Biochemist: The target is a phosphopantetheine binding protein from Actinomycetes, and the binder is an antibody Fv.

Target sequence: MWDEQFEELLRRYLPFLSPEDPIEGDTRLRDFGLDSLGMVELLAQLEAAYDVRFVDDALTLETFETPDVLWKTLQSFK

Starting design: VH: QVQLVQSGAEVKKPGASVKVSCKAFGYTFTSYLIHWVRQAPGQGLEWVGWIYPGYNLKRYAQKFQGRVTMTRDTSISTAYMELSRLRSDDTAVYYCARLERGPHAALDSWGQGTMVTVSS VL: DIQMTQSPSSVSASVGDRVTIACQASQYIDNKLNWYQQRPGKAPQLLIYAADTLHSGVPSRFSGSGSGTDFTLTINSLQPEDFATYYCQQGYNDIATFGGGTKLEIK

Modelled complex:
């Protein structure tokens, strides 16, 4: 399960998700409006917030399918 | 000044591959997506795909899936598009274009184009 | 998939004329509609973004309007350098879909 900081950052880039709706581990991020620009900005915010640097080739579009996958990938760079 | 400079024209035979380069100047290469767009002679613009150089993320048009590979070398601010198993209807000018960082997804800077001719 | 339909496919006009070009999306795209000018033998250049906002350095005789599915590009008082092909492009999803183009020719 992810922390509150991750959830706050993630919600900024999901414009089609209502503020009252929960983010689930299997939520399809692109269905709720995460686009290519959002992915770029979200990655930069995650790097800053968690003091990590995503290495090349470790990220694919599948990394952004769900919060669970994205969170696991983030944790692997700590 | 933002500038994208592409490699020179190519003449290829059917079945071969071509690799087009796009060198970026005047901005932070790793912070902007690069789109590839092609234009057959006398025809409109057709999207091929994009690469995000900062994290090597990419998306290809379904039509080109399995034949196109987009790569980059961040040390020389250069993006590449390779198209394999060429056929005559791949004859086109291939453009790279930078995606602006605003919410409208506009392509605000274009390379000069690379003519790829596929003929037997 | 979002389809972009431009009309007309070509138009003949004289210097000083007013020309209007239409672009229609197959589904709602908000204001995420961009226009490009392509002079013969040259790369496309961004002309208008966000349906109605002129790109830097673009003359004020160009204007754009519309939202949702129906968009127009208007060129007031055509100049010789405006004879080119114009493309609309949707930016609503991760795919850059272009209209078929409108060739503007001198009468």
């Amino acid at each position: 399960m992810w922390d509150e900081q991750f959830e706050e950052l993630l919600r900024r880039y999901l414009p089609f998700l209502s503020p009252e709706d929960p983010i689930e581990g299997d939520t399809r991020l692109r269905d709720f409006g995460l686009d290519s620009l959002g992915m770029v900005e979200l990655l930069a915010q995650l790097e800053a917030a968690y003091d990590v640097r995503f290495v090349d080739d470790a990220l694919t579009l599948e990394t952004f399918e769900t919060p669970d996958v994205l969170w696991k990938t983030l944790q692997s760079f700590k | 000044q933002v500038q994208l400079v592409q490699s020179g024209a190519e003449v290829k035979k059917p079945g071969a591959s071509v690799k087009v380069s796009c060198k970026a100047f005047g901005y932070t290469f790793t912070s902007y997506l690069i789109h590839w767009v092609r234009q057959a002679p006398g025809q409109g613009l057709e999207w091929v795909g994009w690469i995000y150089p900062g994290y090597n993320l990419k998306r290809y048009a379904q039509k080109f899936q399995g034949r196109v590979t987009m790569t980059r070398d961040t040390s020389i601010s250069t993006a590449y598009m390779e198209l394999s198993r060429l056929r005559s209807d791949d004859t086109a000018v291939y453009y790279c274009a930078r995606l602006e960082r605003g919410p409208h997804a506009a392509l605000d800077s274009w390379g000069q184009g690379t003519m790829v001719t596929v003929s037997s | 998939d979002i389809q972009m339909t431009q009309s007309p496919s070509s138009v003949s006009a004289s210097v000083g004329d007013r020309v209007t070009i239409a672009c229609q999306a197959s589904q709602y795209i908000d204001n995420k509609l961009n226009w490009y000018q392509q002079r013969p033998g040259k790369a496309p250049q961004l002309l208008i973004y966000a349906a109605d906002t002129l790109h830097s350095g673009v003359p004020s005789r160009f204007s754009g309007s519309g939202s949702g599915t129906d968009f127009t590009l208007t060129i007031n008082s055509l100049q010789p350098e405006d004879f080119a092909t114009y493309y609309c492009q949707q930016g609503y999803n991760d795919i850059a879909t272009f209209g078929g183009g409108t060739k503007l020719e001198i009468k």

Where does the antibody sit?

Structural biologist: On a patch of helices and loops, where hydrophobic residues such as Val40, Leu43, Phe54 and Leu59 lie among acidic ones such as Asp35, Glu47 and Asp57. All the structures and outcomes we discuss are computed predictions, with no experiment behind them. HC and LC mark the antibody's heavy and light chains, each numbered sequentially, and residues without a chain label belong to the target.

Biochemist: Suppose I claim that mutating HC arginine 101 to lysine makes a better binder. Do you agree?

Structural biologist: I disagree; predicted binding is about equal. HC Arg101, in CDR-H3, only grazes Leu37, Val40 and Glu41, and lysine keeps the charge while grazing just Leu37. The starting antibody remains our working design, which changes only when a variant beats it.

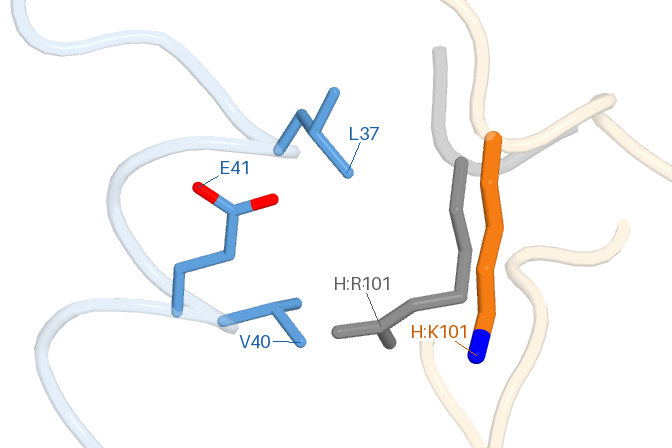
HC arginine 101 to lysine, with the old side chain gray, the new one orange, and target Leu37, Val40 and Glu41 blue. Here and below, any dashes link polar atoms that lie close in one sampled model; the text goes by what most predictions agree on, which may be fewer bonds.

Biochemist: Does LC asparagine 31 to aspartate retain, exceed or fall short of the working design's binding?

Structural biologist: It is predicted to retain it. Neither side chain at this CDR-L1 position makes a lasting contact, so the added charge probably goes unfelt.

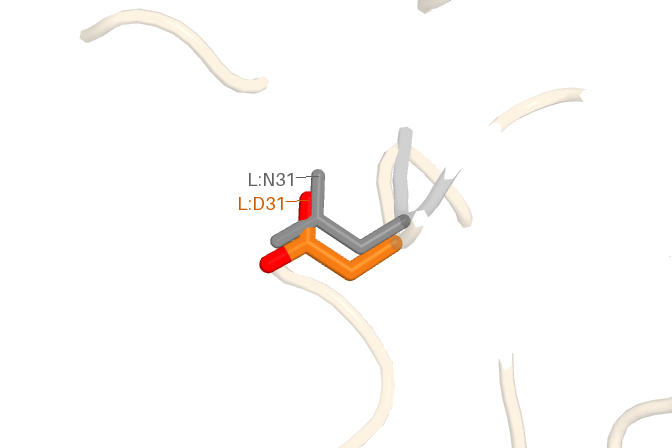
LC asparagine 31 to aspartate, with no target residue close enough to draw.

Biochemist: How does predicted affinity change with HC tyrosine 55 to isoleucine?

Structural biologist: It falls. HC Tyr55, in CDR-H2, lies against Leu43, Glu47, Phe54 and Leu59 and hydrogen bonds to Glu47. The variant cannot be placed reliably, so I can only infer that a shorter, branched side chain without a hydroxyl replaces those interactions poorly.

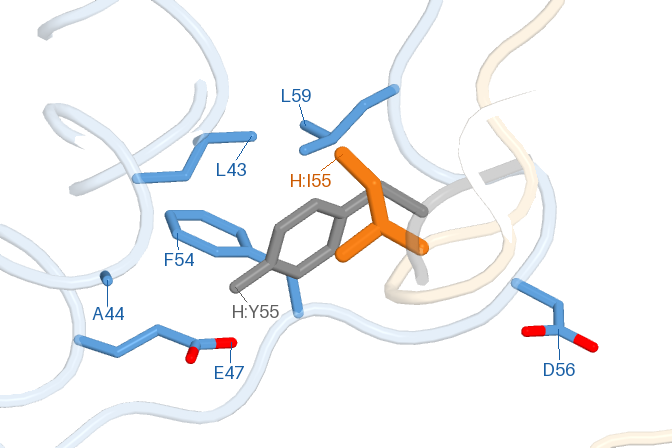
HC isoleucine replacing tyrosine 55 near target Leu43, Glu47, Phe54 and Leu59.

Biochemist: Is binding diminished by HC serine 31 to threonine?

Structural biologist: No, it is undiminished in the prediction. This CDR-H1 position has no stable contact with the target, with or without the extra methyl group.

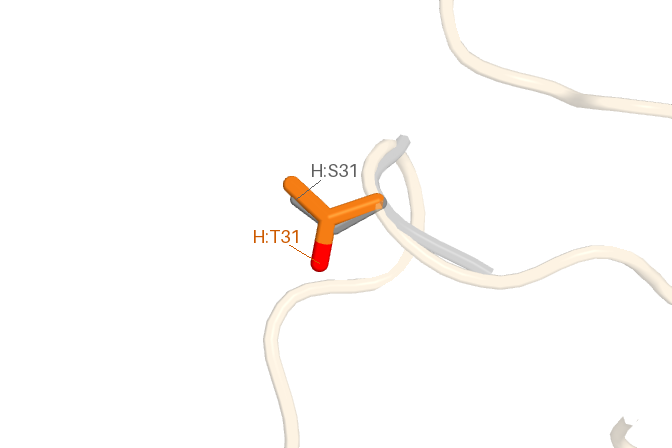
HC serine 31 to threonine, with no target residue within drawing range.

Biochemist: Say HC tyrosine 55 to arginine gives a better binder. Agree or disagree?

Structural biologist: Disagree; it is predicted to bind far worse. Arginine might seem a partner for Glu47, but no dependable arrangement of the complex emerges. Presumably a flexible, charged chain cannot stand in for a ring against Leu43, Phe54 and Leu59.

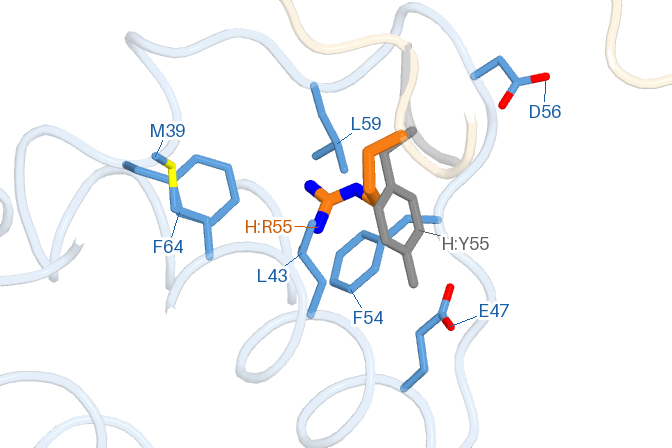
HC tyrosine 55 to arginine, overlaid on the earlier pose with target Leu43, Glu47, Phe54 and Leu59.

Biochemist: Take HC tyrosine 55 to asparagine together with LC aspartate 94 to isoleucine. Does that match the working design, exceed it or fall short?

Structural biologist: Its computed binding falls short. LC Asp94, in CDR-L3, touches Asp35 and Ser36 and hydrogen bonds to both the backbone and side chain of Ser36. An isoleucine side chain cannot make those bonds, and asparagine lacks tyrosine's broad ring. Either loss could matter, and the variant's placement is too uncertain to say more.

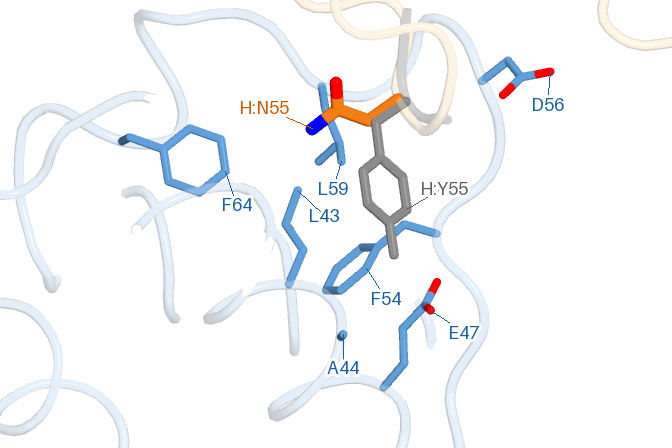
HC tyrosine 55 to asparagine, overlaid on the earlier pose with target Leu43, Glu47, Phe54 and Leu59.

Biochemist: Describe what HC arginine 59 to alanine does to affinity.

Structural biologist: Predicted affinity rises. This CDR-H2 position meets Leu61 with either side chain. Elsewhere, HC Trp50 picks up Met39, while LC Asp94 loses its bond to the Ser36 side chain. My inference is that a small nonpolar group suits Leu61 better than a long, charged one. HC Ala59 joins the working design.

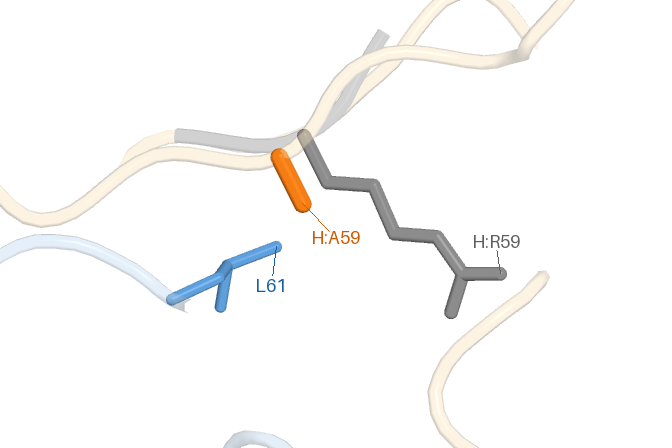
HC arginine 59 to alanine beside target Leu61.

Biochemist: Is binding diminished by HC tyrosine 52 to phenylalanine plus HC leucine 107 to phenylalanine?

Structural biologist: No, the prediction is that it is enhanced. HC position 52, in CDR-H2, rests on Val40 with or without its hydroxyl, and HC position 107, in CDR-H3, has no persistent target contact either way. The contacts don't explain the gain, and neither mutation can take the credit alone. Both are carried forward.

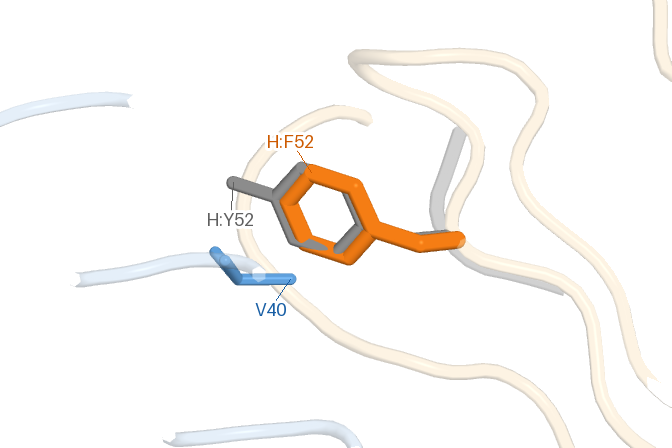
HC tyrosine 52 to phenylalanine beside target Val40.

Biochemist: Suppose I say HC leucine 33 to phenylalanine makes a better binder. Do you agree?

Structural biologist: I agree, it is predicted to bind better. In CDR-H1, HC Leu33 touches Ser36 and Leu37; phenylalanine keeps both and also reaches Val40. HC Trp50 and HC Leu57 lose contact with Met39, and HC Leu99 with Leu37, but the ring's wider coverage of the helix seems to outweigh that. The working design takes on HC Phe33.

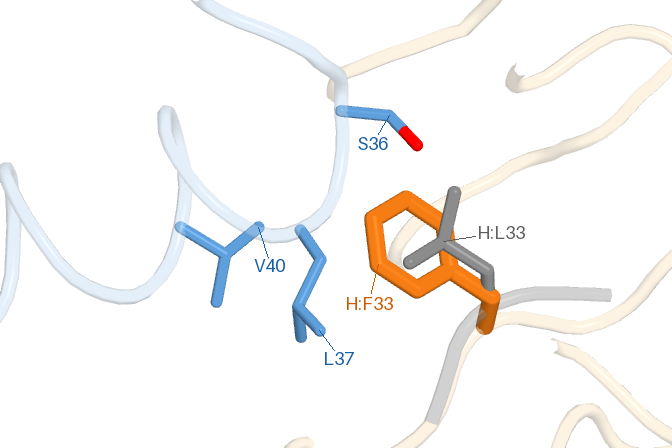
HC leucine 33 to phenylalanine with target Ser36, Leu37 and Val40.

Biochemist: Does HC tyrosine 32 to histidine retain that binding, exceed it or fall short?

Structural biologist: It retains it, as modelled. Although next to HC Phe33 in the sequence, neither ring engages the target consistently.

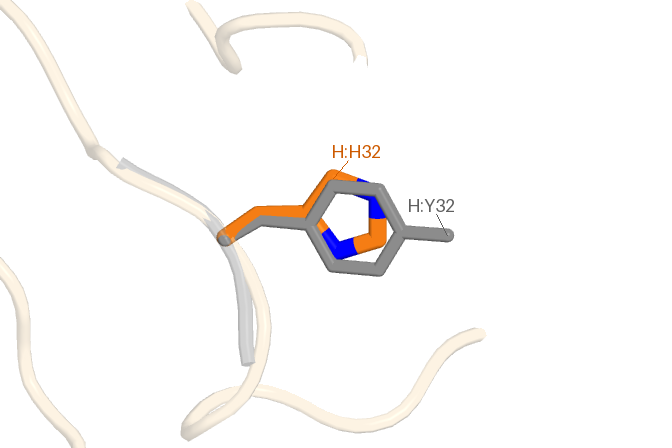
HC tyrosine 32 to histidine, with no target residue near enough to show.

Biochemist: What happens to affinity with HC arginine 101 to aspartate?

Structural biologist: Predicted affinity holds steady. The glancing contacts with Leu37, Val40 and Glu41 disappear and the charge reverses, which suggests that any attraction between the arginine and Glu41 counts for little.

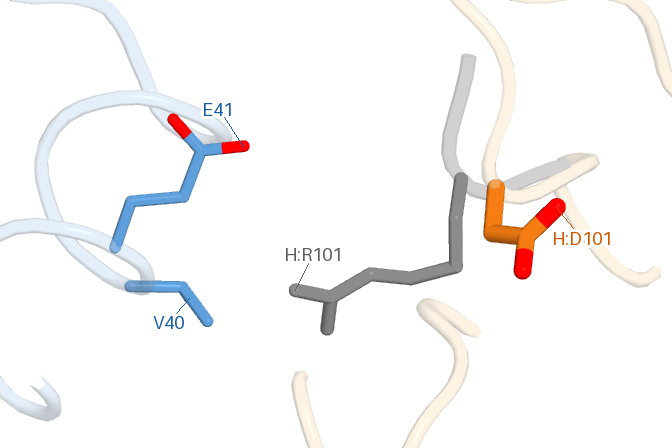
HC arginine 101 to aspartate with target Val40 and Glu41.

Biochemist: Is binding diminished when HC asparagine 56 goes to glutamate and HC leucine 57 to histidine?

Structural biologist: Yes, predicted binding is greatly diminished. In CDR-H2, HC Asn56 hydrogen bonds to Asp57, and HC Leu57 nestles against Leu59, Thr60 and Phe64. Glutamate could repel Asp57, and histidine may be too polar for that mostly hydrophobic surface. The variant has no trustworthy pose, however, and the two effects cannot be separated.

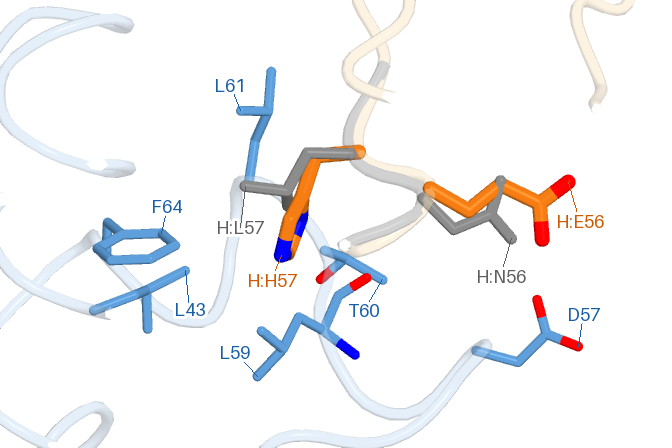
HC asparagine 56 to glutamate and HC leucine 57 to histidine, overlaid on the earlier pose with target Asp57, Leu59, Thr60 and Phe64.

Biochemist: The claim is that LC aspartate 94 to leucine gives a better binder. Agree or disagree?

Structural biologist: Disagree; it is expected to bind worse. In the current working design, LC Asp94 forms a salt bridge with Arg30 and sits against Ser36, hydrogen bonding to its backbone. Leucine touches Arg30, Asp35, Ser36 and Met39 but makes neither polar interaction. The heavy chain's contacts shift too: HC Phe33, HC Trp50 and HC Leu57 gain Met39, while HC Phe33 loses Leu37, HC Trp50 loses Ser36 and HC Tyr55 loses Val40. The new packing apparently fails to repay the losses.

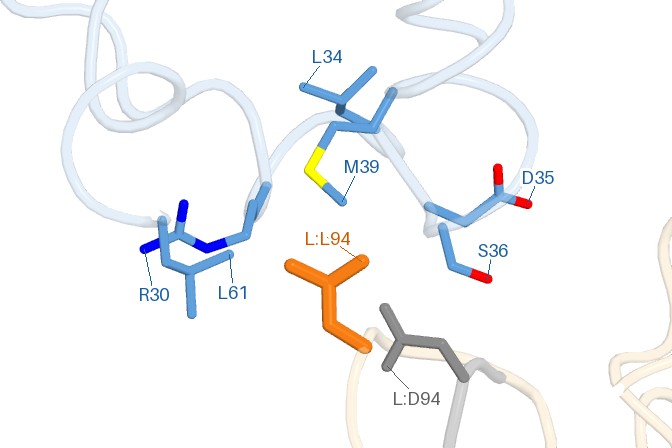
LC aspartate 94 to leucine among target Arg30, Asp35, Ser36 and Met39.

Biochemist: With HC phenylalanine 52 to tyrosine and HC tyrosine 55 to glutamate, is binding level with the working design's, above it or below it?

Structural biologist: Far below it, by prediction. The restored HC Tyr52 still meets Val40. HC Tyr55 spans Val40, Leu43, Glu47, Phe54 and Leu59, whereas glutamate keeps only the packing against Leu43 and trades the hydrogen bond for a negative charge near Glu47. That looks like the main cause, though the reversion may contribute.

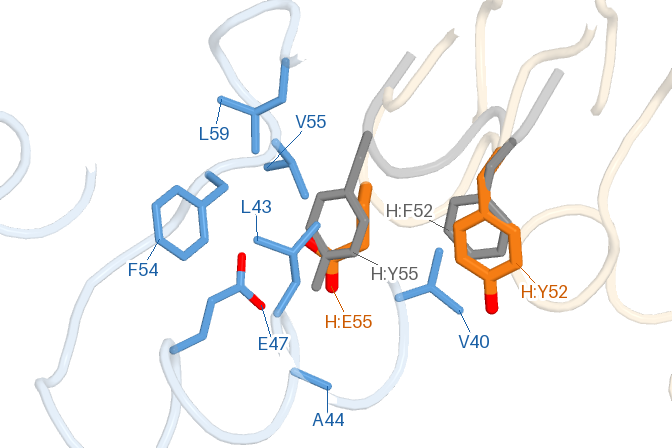
HC phenylalanine 52 to tyrosine and HC tyrosine 55 to glutamate, with target Val40, Leu43, Glu47, Phe54 and Leu59.

Biochemist: How does affinity respond to HC tyrosine 55 to tryptophan?

Structural biologist: Predicted affinity falls. Yet tryptophan keeps all of tyrosine's partners, still hydrogen bonds to Glu47 and adds Ala44, and LC Asp94 regains its bond to the Ser36 side chain. The contacts don't account for the drop; perhaps the larger ring fits less comfortably.

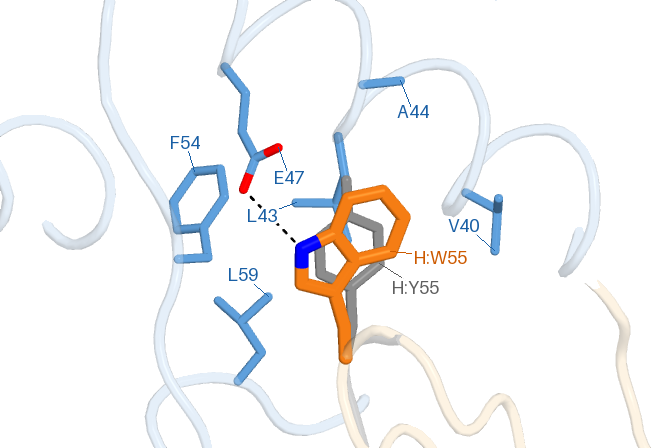
HC tyrosine 55 to tryptophan among target Val40, Leu43, Ala44, Glu47, Phe54 and Leu59.

Biochemist: Does pairing HC phenylalanine 52 to isoleucine with HC arginine 101 to glutamate diminish binding?

Structural biologist: Yes, sharply, in the prediction. Isoleucine still touches Val40, and glutamate gives up arginine's faint contacts. Since aspartate is tolerated at HC position 101, I suspect the lost ring at HC position 52, but that mutation is not isolated and the contacts show no clear cause.

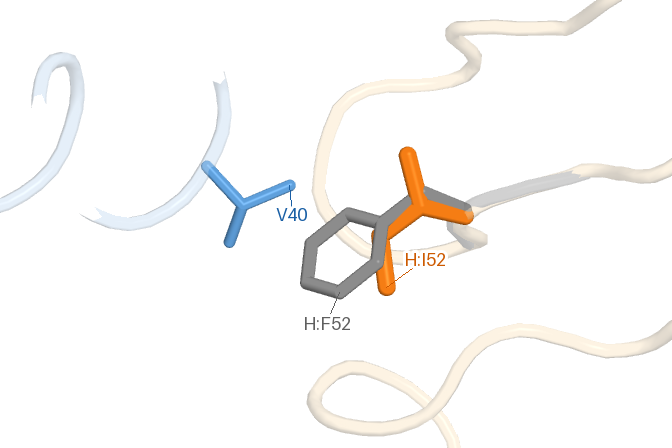
HC phenylalanine 52 to isoleucine beside target Val40.

Biochemist: Would you agree that LC aspartate 94 to lysine makes a better binder?

Structural biologist: No, its modelled binding is far worse. Lysine finds a salt bridge with Asp35, but the bridge to Arg30 and the hold on Ser36 are gone, and HC Tyr55 loses Leu59. One salt bridge is seemingly no substitute for another here.

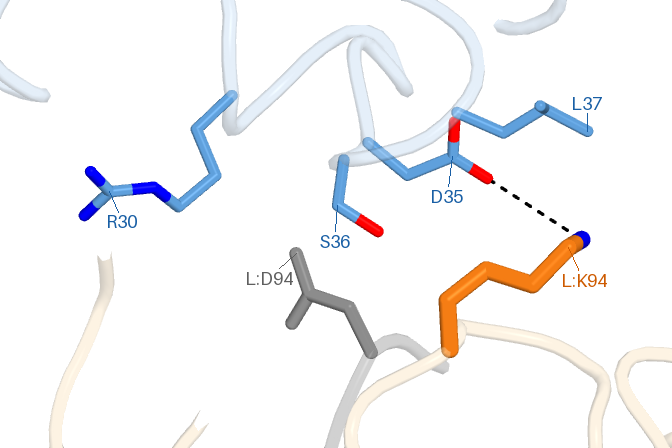
LC aspartate 94 to lysine with target Arg30, Asp35, Ser36 and Leu37.

Biochemist: Does HC arginine 101 to alanine, with HC glycine 102 to tyrosine, retain, exceed or fall short of the working design's binding?

Structural biologist: It is predicted to retain it. Where the original CDR-H3 residues only skim the target, both replacements settle against Leu37, and HC Tyr102 hydrogen bonds to Glu41. The added contacts bring no evident gain, so neither mutation is kept.

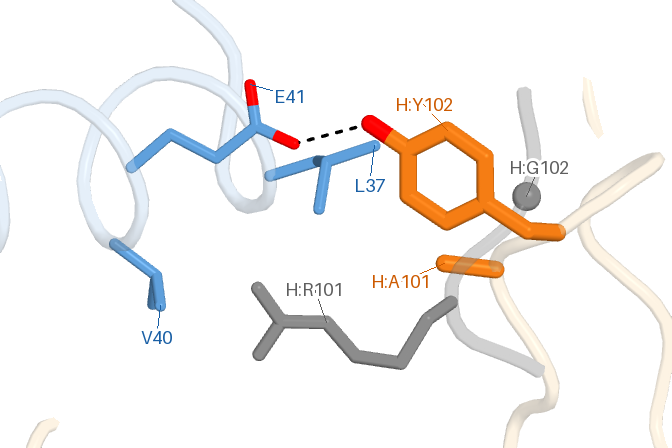
HC arginine 101 to alanine and HC glycine 102 to tyrosine, with target Leu37, Val40 and Glu41.

Biochemist: Which design comes out best overall?

Structural biologist: The one with four HC mutations: leucine 33 to phenylalanine, tyrosine 52 to phenylalanine, arginine 59 to alanine and leucine 107 to phenylalanine. It is predicted to bind far better than the start, and its interface is modelled with confidence.

Final design: VH: QVQLVQSGAEVKKPGASVKVSCKAFGYTFTSYFIHWVRQAPGQGLEWVGWIFPGYNLKAYAQKFQGRVTMTRDTSISTAYMELSRLRSDDTAVYYCARLERGPHAAFDSWGQGTMVTVSS VL: DIQMTQSPSSVSASVGDRVTIACQASQYIDNKLNWYQQRPGKAPQLLIYAADTLHSGVPSRFSGSGSGTDFTLTINSLQPEDFATYYCQQGYNDIATFGGGTKLEIK

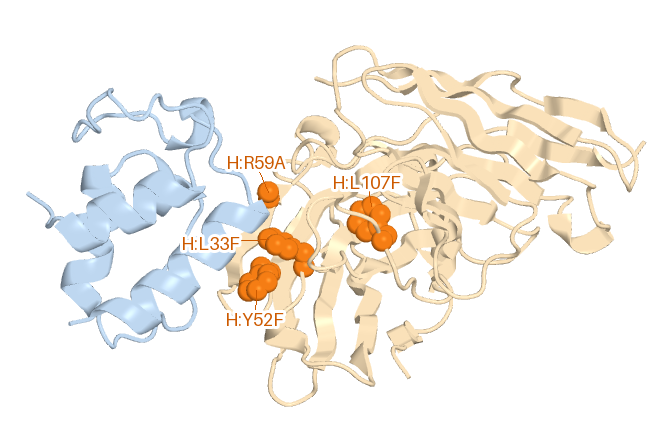
The whole final complex, with the target pale blue, the binder pale orange and the side chains that differ from the start as orange spheres.

Biochemist: So what does this target want from a binder?

Structural biologist: The predictions favor aromatic rings on its hydrophobic surface, with well-matched polar partners around them. HC Phe33, HC Trp50 and HC Phe52 together cover Ser36, Leu37, Val40 and Leu61. At HC position 55 they favor tyrosine over every replacement tried, probably because it both fits against Leu43, Phe54 and Leu59 and bonds to Glu47. At LC position 94 they favor aspartate, which engages Arg30 and the Ser36 backbone, and at HC position 59 a small alanine over arginine. The final model also keeps HC Asn56 bonded to Asp57, HC Leu57 against Leu59, Thr60 and Phe64, and a salt bridge from framework HC Arg72 to Asp56. HC Trp50 and HC Arg72 are never varied, and the benefit of HC Phe52 and HC Phe107 is seen only as a pair.

The predictions argue against charged, smaller or bulkier residues at HC position 55, and against a hydrophobic or positive one at LC position 94. Paired mutations also suggest caution about removing the ring at HC position 52 or disturbing HC Asn56 and HC Leu57. The changes tried at HC positions 31, 32, 101 and 102 and LC position 31 make little difference, and extra contacts alone do not promise higher predicted affinity.